# Swapping residues in an antibody against a DUF4926 protein

The starting design is an antibody Fv whose loops spread across a DUF4926 domain-containing protein from Bacteroidota. Nothing here has been made or tested: structures and outcomes alike are computed.

Target: MEALRVHDPMGLTAPLPEYNLRRGEIGVIVDIGPENQYLVEFVGKNGIPYAMPTIHINNLMKVFLQADLL

Starting design: VH: QVQLVQSGAEVKKPGASVKVSCKASGYTFTLYLDHWVRQAPGQGLEWMGTITRSGRYTNYAQKFQGRVSMTRDTSTSTVYMELSSLRYEDTAVYYCARMEAPRASLGGTSGGDAFEYWGQGTLVTVSS VL: QSVLTQPASVSGSPGQSITISCTGTSSDVGLLNLVSWYQQHPGKAPKLMIYEVSKRSSGVSSRFSGSKSGNTASLTISGLQAEDEADYYCFSRTGSSNFVFGGGTKLTVL

The predicted pose of the binder on its target:
């Protein structure tokens, strides 16, 4: 997998119940930390709240977005 | 342990700006965010905004949009909060606080939208 | 913007238990398990007591516990002692990118 960068879109591979986030939620990297940690922003839609957790790479997958429709 | 040491008390006139510093010492192996929280005399705590470890992301409370700027100097481990167009109601103690995630070891998820570490506070007095 | 509602004051006698409430909305306290609680003595910086609703910060007495039901988080202090007399604040994300403190509760130990 190529190096991850700030602004890369990422998918959650496991739920984060404390943030009310489900597997497959898509967020964006806003900061990169030591020990494979990433600060990921989930702006939320459709009853999903805003969250910005720190997530270990083992619970993330890189997402490739087609035709930047946001 | 992380310690946060803030710059000293300031007296400013209305319309001026103030820049408060917060220097971190100690070691952290995790992501963190630094926040600024103020407390007017006899009043409660008020969240002002946050800045990421890298300094590249900031988020300010709507009340302070356009008047507050948060920056970081990573070479000195120092975060700054600048508040402009000061008014009498900006008289308060200003705290920096660190929101530190637990150290991840294996497959872990984030902890803590909470402030484990606080600076000692900086009194800013706005008077004519 | 969201508001977290706390009682202005509570009181209890030494040895009693008291509970301080923090009521928000479904979009903050209800949906998220991220409420934290801070103790502040006069002239001092706040101290983290409880995070993620019910987890005690390092070095915090087991007399302090946290819970949540619906849109209300609660801080319970058992075996009240004189040093527990302080201001207490809850804190949460607002369901948006912002955060908010509750208005604070003065605990008096009679």
């Amino acid at each position: 997998m190529e190096a991850l960068r700030v602004h890369d879109p990422m998918g959650l591979t496991a739920p984060l119940p404390e943030y009310n986030l489900r597997r497959g939620e898509i967020g964006v990297i806003v900061d990169i930390g030591p020990e494979n940690q990433y600060l990921v922003e989930f702006v939320g839609k459709n009853g999903i709240p805003y969250a910005m957790p720190t997530i270990h790479i083992n619970n993330l997958m890189k997402v490739f977005l087609q035709a930047d429709l946001l | 342990q992380v310690q946060l040491v803030q710059s000293g008390a300031e007296v400013k006139k209305p319309g001026a700006s103030v820049k408060v510093s917060c220097k971190a010492s100690g070691y952290t192996f995790t992501l963190y965010l630094d926040h600024w929280v103020r407390q007017a005399p006899g009043q409660g705590l008020e969240w002002m905004g946050t800045i990421t470890r890298s300094g590249r992301y900031t988020n300010y409370a709507q009340k302070f949009q356009g008047r507050v700027s948060m920056t970081r100097d990573t070479s000195t481990s120092t975060v700054y909060m600048e508040l402009s167009s000061l008014r009498y109601e900006d008289t308060a103690v200003y705290y920096c606080a660190r929101m530190e995630a637990p150290r991840a070891s294996l497959g872990g998820t984030s902890g803590g939208d909470a402030f484990e570490y606080w600076g000692q506070g900086t009194l800013v007095t706005v008077s004519s | 913007q969201s508001v977290l509602t706390q009682p202005a004051s509570v009181s209890g006698s030494p040895g009693q238990s008291i509970t301080i409430s923090c009521t928000g909305t479904s979009s903050d306290v209800g949906l998220l398990n991220l409420v934290s609680w801070y103790q502040q003595h006069p002239g001092k910086a706040p101290k983290l007591m409880i995070y993620e609703v019910s987890k005690r910060s390092s070095g915090v007495s087991s007399r302090f516990s946290g819970s949540k039901s619906g849109n209300t988080a609660s801080l319970t202090i058992s075996g009240l002692q004189a040093e527990d007399e302080a201001d207490y604040y809850c804190f949460s994300r607002t369901g948006s990118s912002n955060f908010v403190f509750g208005g604070g509760t003065k605990l008096t130990v009679l």

Numbering runs sequentially along each chain, not by an antibody scheme. Heavy-chain CDR-H1 and CDR-H2 cover the target's strands around D31, Q37 and L39, while CDR-H3 reaches target E35, T54 and N59. The light-chain loops meet target E18, Y19, P49 and Y50. Each round changes the template, meaning the best design so far.

## CDR-H3 and CDR-L1

Round 1. How might heavy-chain R103I+G108L with light-chain S27M+L34D change affinity?

Prediction: it probably falls sharply. In the template, heavy-chain R103 pairs with target E35, heavy-chain G108 bonds through its backbone to target N59, and light-chain L34 rests on target E18 and Y19. The variant has no reliable pose, so the cause stays open.

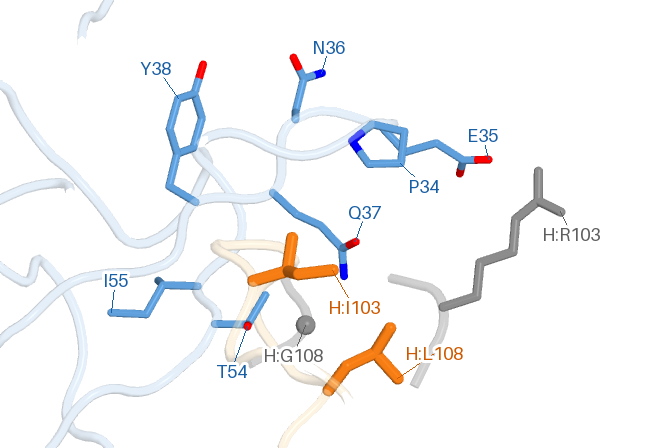
Heavy-chain R103I+G108L overlaid on the earlier pose near target E35, Q37 and T54, with old side chains gray, new ones orange and target residues blue. Throughout, dashed lines are the polar contacts of just the one model drawn; the text counts only contacts that most of the models share.

## CDR-H1 and the target's strands

Round 2. Suppose you could order heavy-chain L31S+R53K: should it bind better or worse?

Prediction: far worse, with no dependable pose. Heavy-chain L31 spans target D31 to G33, Q37 to L39, and T54, a surface that small, polar serine probably cannot cover. Lysine keeps the charge of heavy-chain R53 but may sit differently on target P34.

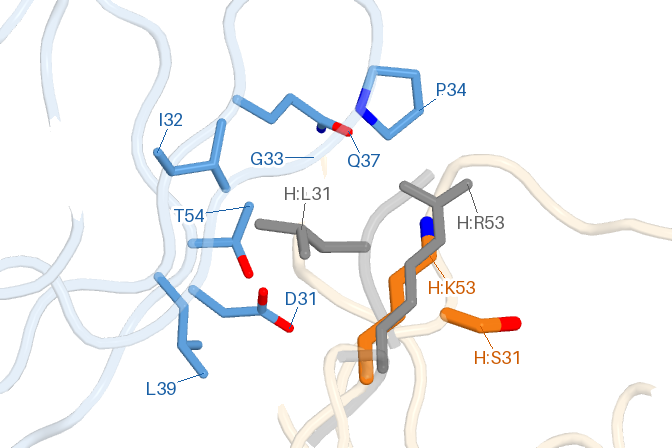
Heavy-chain L31S+R53K overlaid on the earlier pose near target D31, P34 and L39.

Round 3. Is heavy-chain L31N with light-chain S97N a stronger or weaker binder?

Prediction: weaker, and its placement is uncertain. Asparagine is close to leucine in size, but burying its amide against target L39 may be costly. Light-chain S97, which touches target Y50, could also matter.

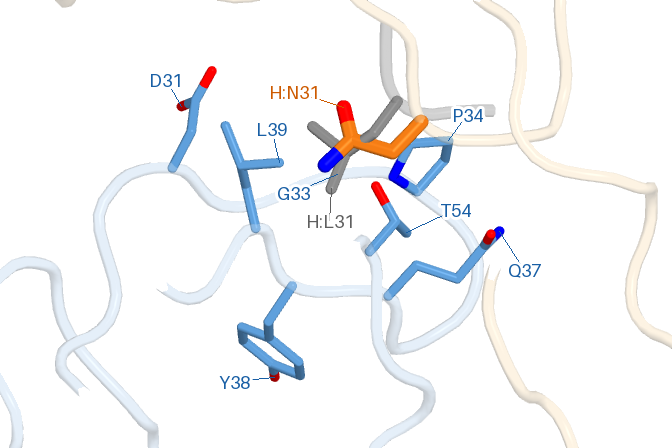
Heavy-chain L31N near target D31, Q37 and L39.

Round 4. What do heavy-chain L31F+L33V+R53S and light-chain L32S do to affinity?

Prediction: they probably lower it greatly, and no convincing pose emerges. Phenylalanine is nonpolar but may fit leucine's site poorly. Meanwhile, side chains shrink where the template touches target L39, P34, Y19 and P49.

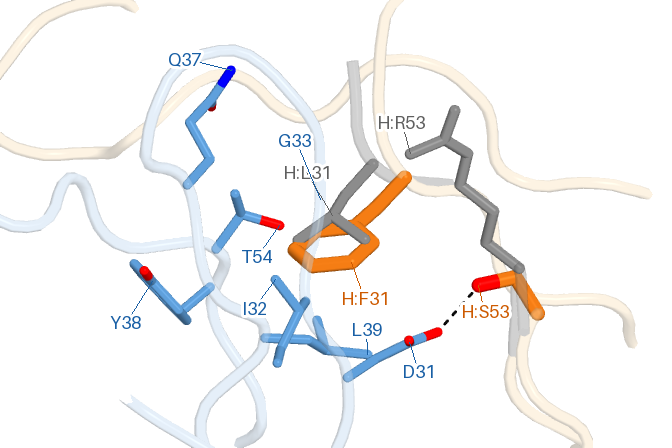
Heavy-chain L31F+R53S near target D31, Q37 and L39.

## CDR-H2, CDR-H3 and the light-chain loops

Round 5. Would heavy-chain T52R+G108N with light-chain L34F+G95M bind better or worse?

Prediction: much worse, without a trustworthy pose. Arginine might seem to suit target D31, but the spot held by heavy-chain T52 may lack room. Both replaced glycines make backbone hydrogen bonds, to target N59 and Y50, which added side chains could disturb.

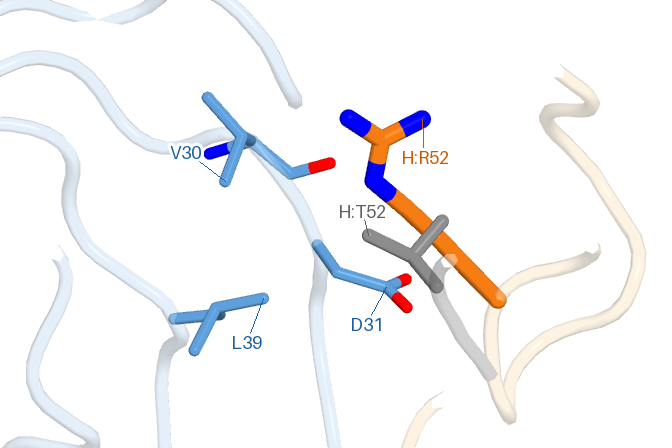
Heavy-chain T52R near target V30, D31 and L39.

Round 6. Stronger or weaker: heavy-chain Y57K+P102I+G108E with light-chain L31P?

Prediction: far weaker, with the pose unresolved. The swaps remove a ring lying on target V30 and M52 and alter residues contacting target Q37, N59 and P49. Heavy-chain G108 may need its flexibility, though it never changes alone.

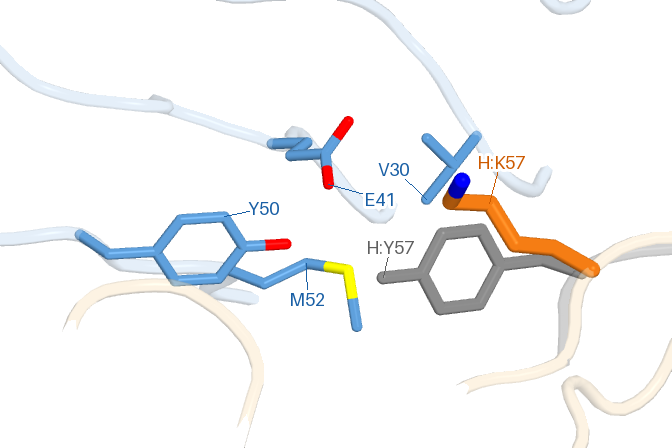
Heavy-chain Y57K overlaid on the earlier pose near target V30, Y50 and M52.

Round 7. How does affinity respond to heavy-chain R103P with light-chain G95P?

Prediction: it probably drops. Heavy-chain P103 trades the salt bridge to target E35 for packing on target Q37 and T54, while neighbouring contacts loosen. Light-chain P95 loses glycine's backbone bond to target Y50, plausibly because proline is rigid and has no amide hydrogen.

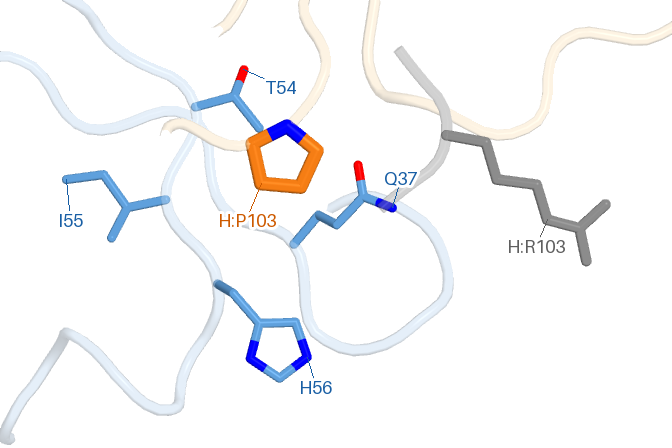
Heavy-chain R103P near target Q37 and T54, with the old binder overlaid on the new pose.

Round 8. If you order heavy-chain S54R+R56Y with light-chain L32P+S96I, should binding improve?

Prediction: no, it drops steeply, and no credible pose remains. Heavy-chain S54 bonds to target D31 through both backbone and hydroxyl, a close fit arginine probably cannot copy. Light-chain L32P also replaces a leucine resting on target Y19 and P49.

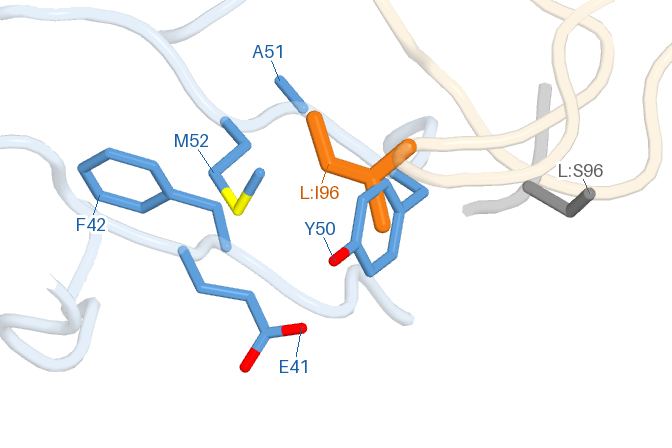
Light-chain S96I overlaid on the earlier pose near target Y50, A51 and M52.

Round 9. Is heavy-chain F29S+R103V+G111R with light-chain S96A stronger or weaker?

Prediction: stronger, and it becomes the template. Heavy-chain S29 gains a backbone bond to target Q37 as heavy-chain L31 and P102 lose theirs. Heavy-chain V103 packs on that glutamine, so the salt bridge appears dispensable, and heavy-chain A101 and A104 now bond to target T54.

Light-chain A96 settles against target P49 and A51, bonding to the P49 backbone, while heavy-chain R111 makes no lasting contact. The loops seem to reseat together, and no single swap can claim the gain.

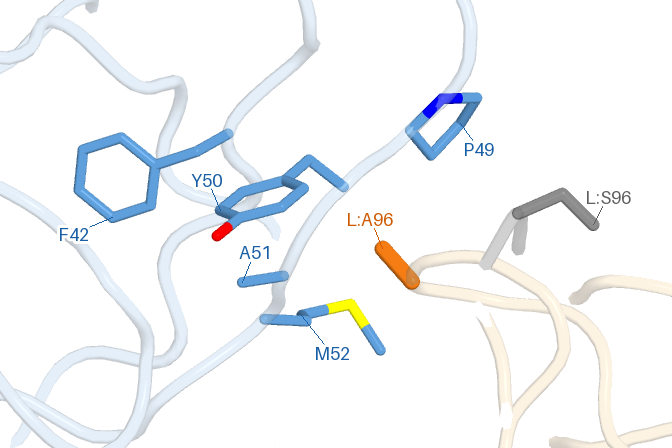
Light-chain S96A near target P49, Y50 and A51, with the old binder overlaid on the new pose.

Round 10. What happens to affinity with heavy-chain A101K+L106I?

Prediction: it probably rises, and both swaps carry forward. Lysine keeps the backbone bond to target T54, packs on target L39 and bonds to the backbone of target M52. A long nonpolar stem with a polar tip seems suited to that mixed surface. Isoleucine packs on target A14 and N59, where leucine only grazed target P15, so either swap may contribute.

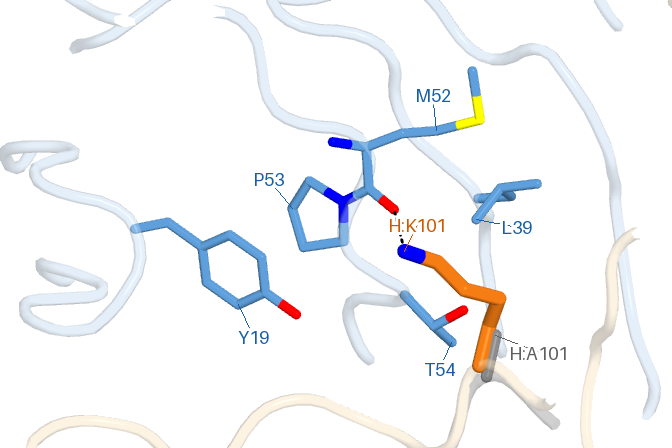
Heavy-chain A101K near target L39, M52 and T54.

Round 11. Would you expect better or worse binding from heavy-chain R56S with light-chain R93A?

Prediction: better, giving a new template. Serine keeps arginine's contact with target V6 and adds hydrogen bonds to target D31 and the V30 backbone. Alanine gives up a bond to the backbone of target Y50, yet heavy-chain A104 and D113 and light-chain L34 now engage target Y19. Shedding the long side chains may allow a closer fit.

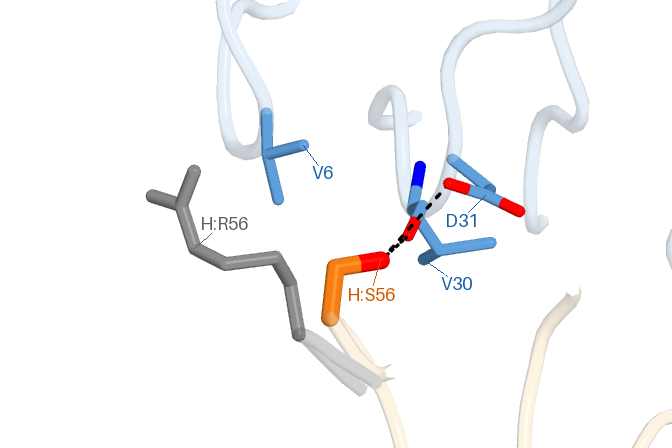
Heavy-chain R56S near target V6, V30 and D31.

## Around target D31, Y19 and M52

Round 12. Is heavy-chain S29E+L31A+T52N with light-chain L31V stronger or weaker?

Prediction: much weaker. Heavy-chain A31 only skims the surface leucine covered, and heavy-chain E29 loses the bond to target Q37. Heavy-chain N52 bonds to target V30 and D31, but apparently at the expense of bonds from heavy-chain S54 and S56. Light-chain V31 still touches target Y50.

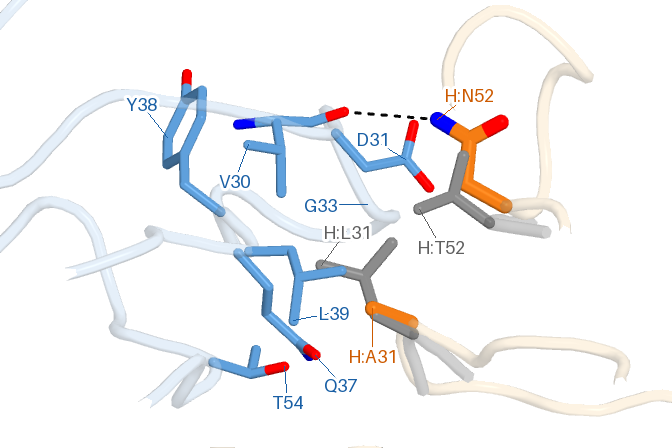
Heavy-chain L31A+T52N near target V30, D31 and L39.

Round 13. How do heavy-chain E116Q and light-chain L34Y affect affinity?

Prediction: they probably leave it unchanged, so the template stays. Heavy-chain position 116 has no stable target contact either way. The tyrosine loses leucine's packing on target Y19, and heavy-chain A104 and D113 also let go of it, suggesting these contacts are expendable.

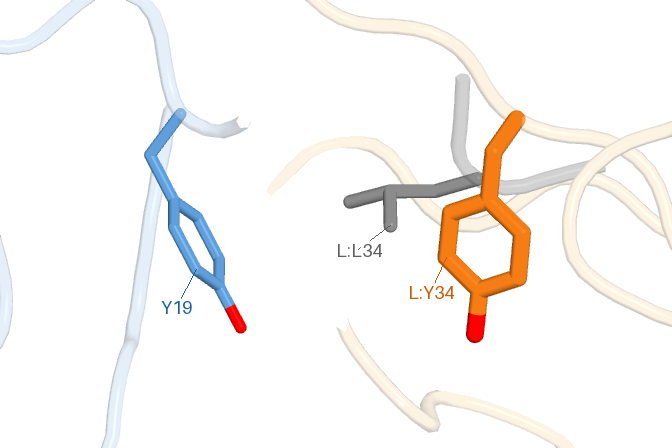
Light-chain L34Y near target Y19.

Round 14. Should an order of heavy-chain T52H+Y57L yield a better or worse binder?

Prediction: worse. Histidine bonds to the backbone of target V30, while heavy-chain S56 loses its bonds there and to target D31, echoing round 12. Leucine still touches target V30 but lacks tyrosine's packing on target M52 and the bond it now makes to target E41.

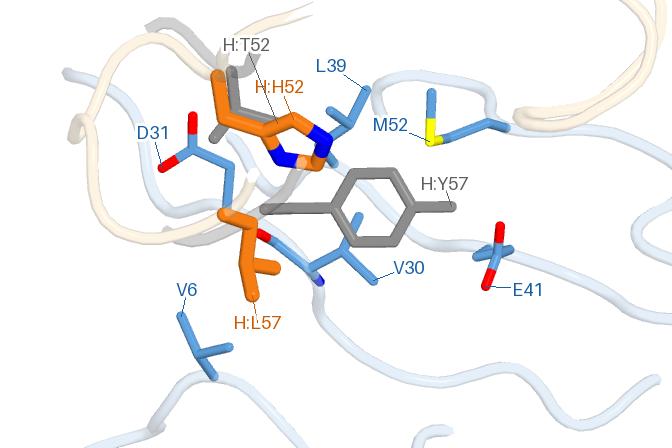
Heavy-chain T52H+Y57L near target V30, D31, E41 and M52.

Round 15. Stronger or weaker: heavy-chain S105E with light-chain A96W?

Prediction: neither, about on par, and the template stands. Tryptophan packs on target P49 and M52, which alanine by now only brushes. Glutamate, like serine, stays at the fringe near target E18. The contacts do not explain why extra packing brings no gain.

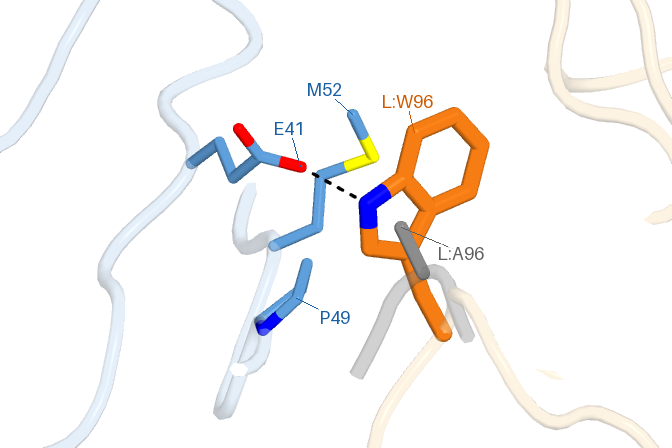
Light-chain A96W near target E41, P49 and M52.

Round 16. Does heavy-chain Y57S with light-chain L34D shift affinity?

Prediction: probably not, and neither swap is kept. Serine gives up the contacts with target M52 and E41, and aspartate leaves target Y19. Why this costs so little is unclear, but it points to heavy-chain T52H as the likelier problem in round 14.

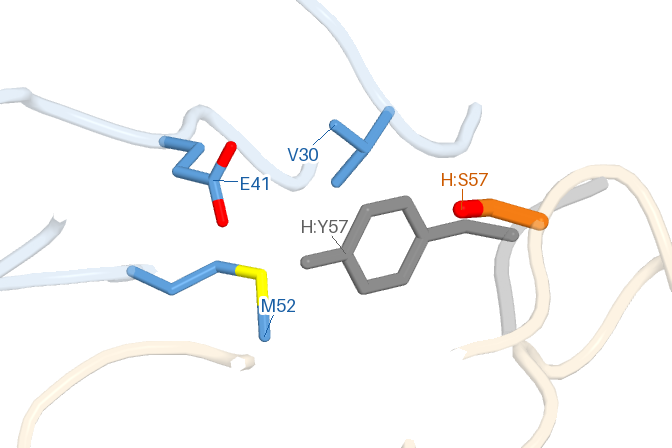
Heavy-chain Y57S near target V30, E41 and M52.

Round 17. Would heavy-chain S29D with light-chain A96S bind better or worse?

Prediction: about the same, leaving the template in place. Aspartate brings a like charge near target E35 but keeps the backbone bond to target Q37, which may matter more. Serine only grazes target I48 and P49.

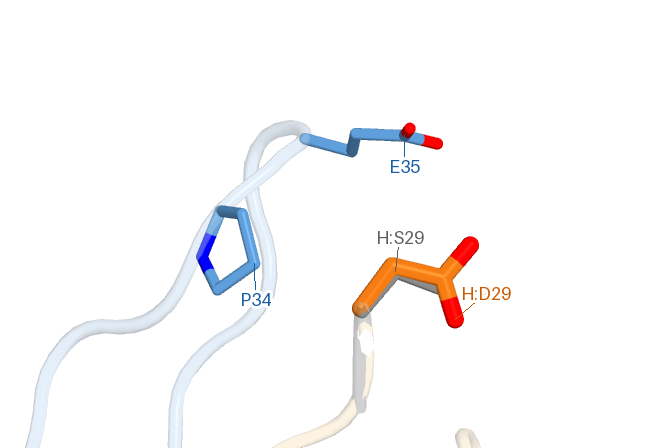
Heavy-chain S29D near target P34 and E35.

## The whole interface

The best design comes from round 11 and carries heavy-chain F29S+R56S+A101K+R103V+L106I+G111R with light-chain R93A+S96A. It is predicted to bind far better than the start, though its modelled interface is only moderately certain.

Final design: VH: QVQLVQSGAEVKKPGASVKVSCKASGYTSTLYLDHWVRQAPGQGLEWMGTITRSGSYTNYAQKFQGRVSMTRDTSTSTVYMELSSLRYEDTAVYYCARMEKPVASIGGTSRGDAFEYWGQGTLVTVSS VL: QSVLTQPASVSGSPGQSITISCTGTSSDVGLLNLVSWYQQHPGKAPKLMIYEVSKRSSGVSSRFSGSKSGNTASLTISGLQAEDEADYYCFSATGASNFVFGGGTKLTVL

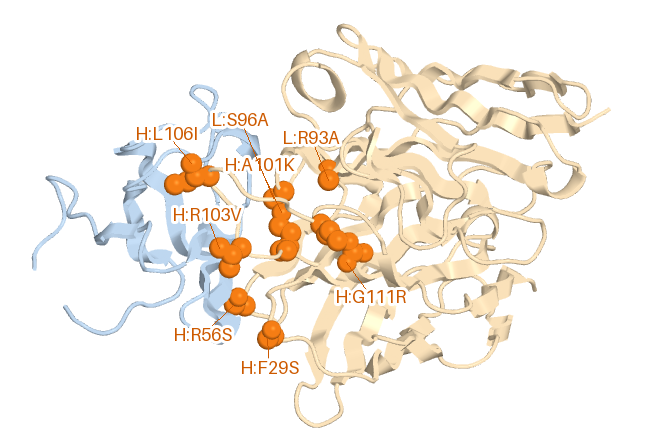
The final complex, with the target pale blue, the binder pale orange and side chains that differ from the start as orange spheres.

What does this target want? The predictions favor leucine at heavy-chain 31, covering the strands around target L39, and compact hydroxyl residues at heavy-chain 52, 54 and 56, gathered around target D31. They favor a backbone bond from heavy-chain 29 to target Q37. In CDR-H3, they favor lysine at 101 reaching target M52, and branched nonpolar residues at 103 and 106 against target Q37 and A14.

Heavy-chain 57 and light-chain 34 and 96 appear more forgiving. Because swaps always come in groups, each preference is an inference. On that footing, avoid replacing heavy-chain L31, enlarging heavy-chain T52 or S54, or giving up the glycines at heavy-chain 108 and light-chain 95.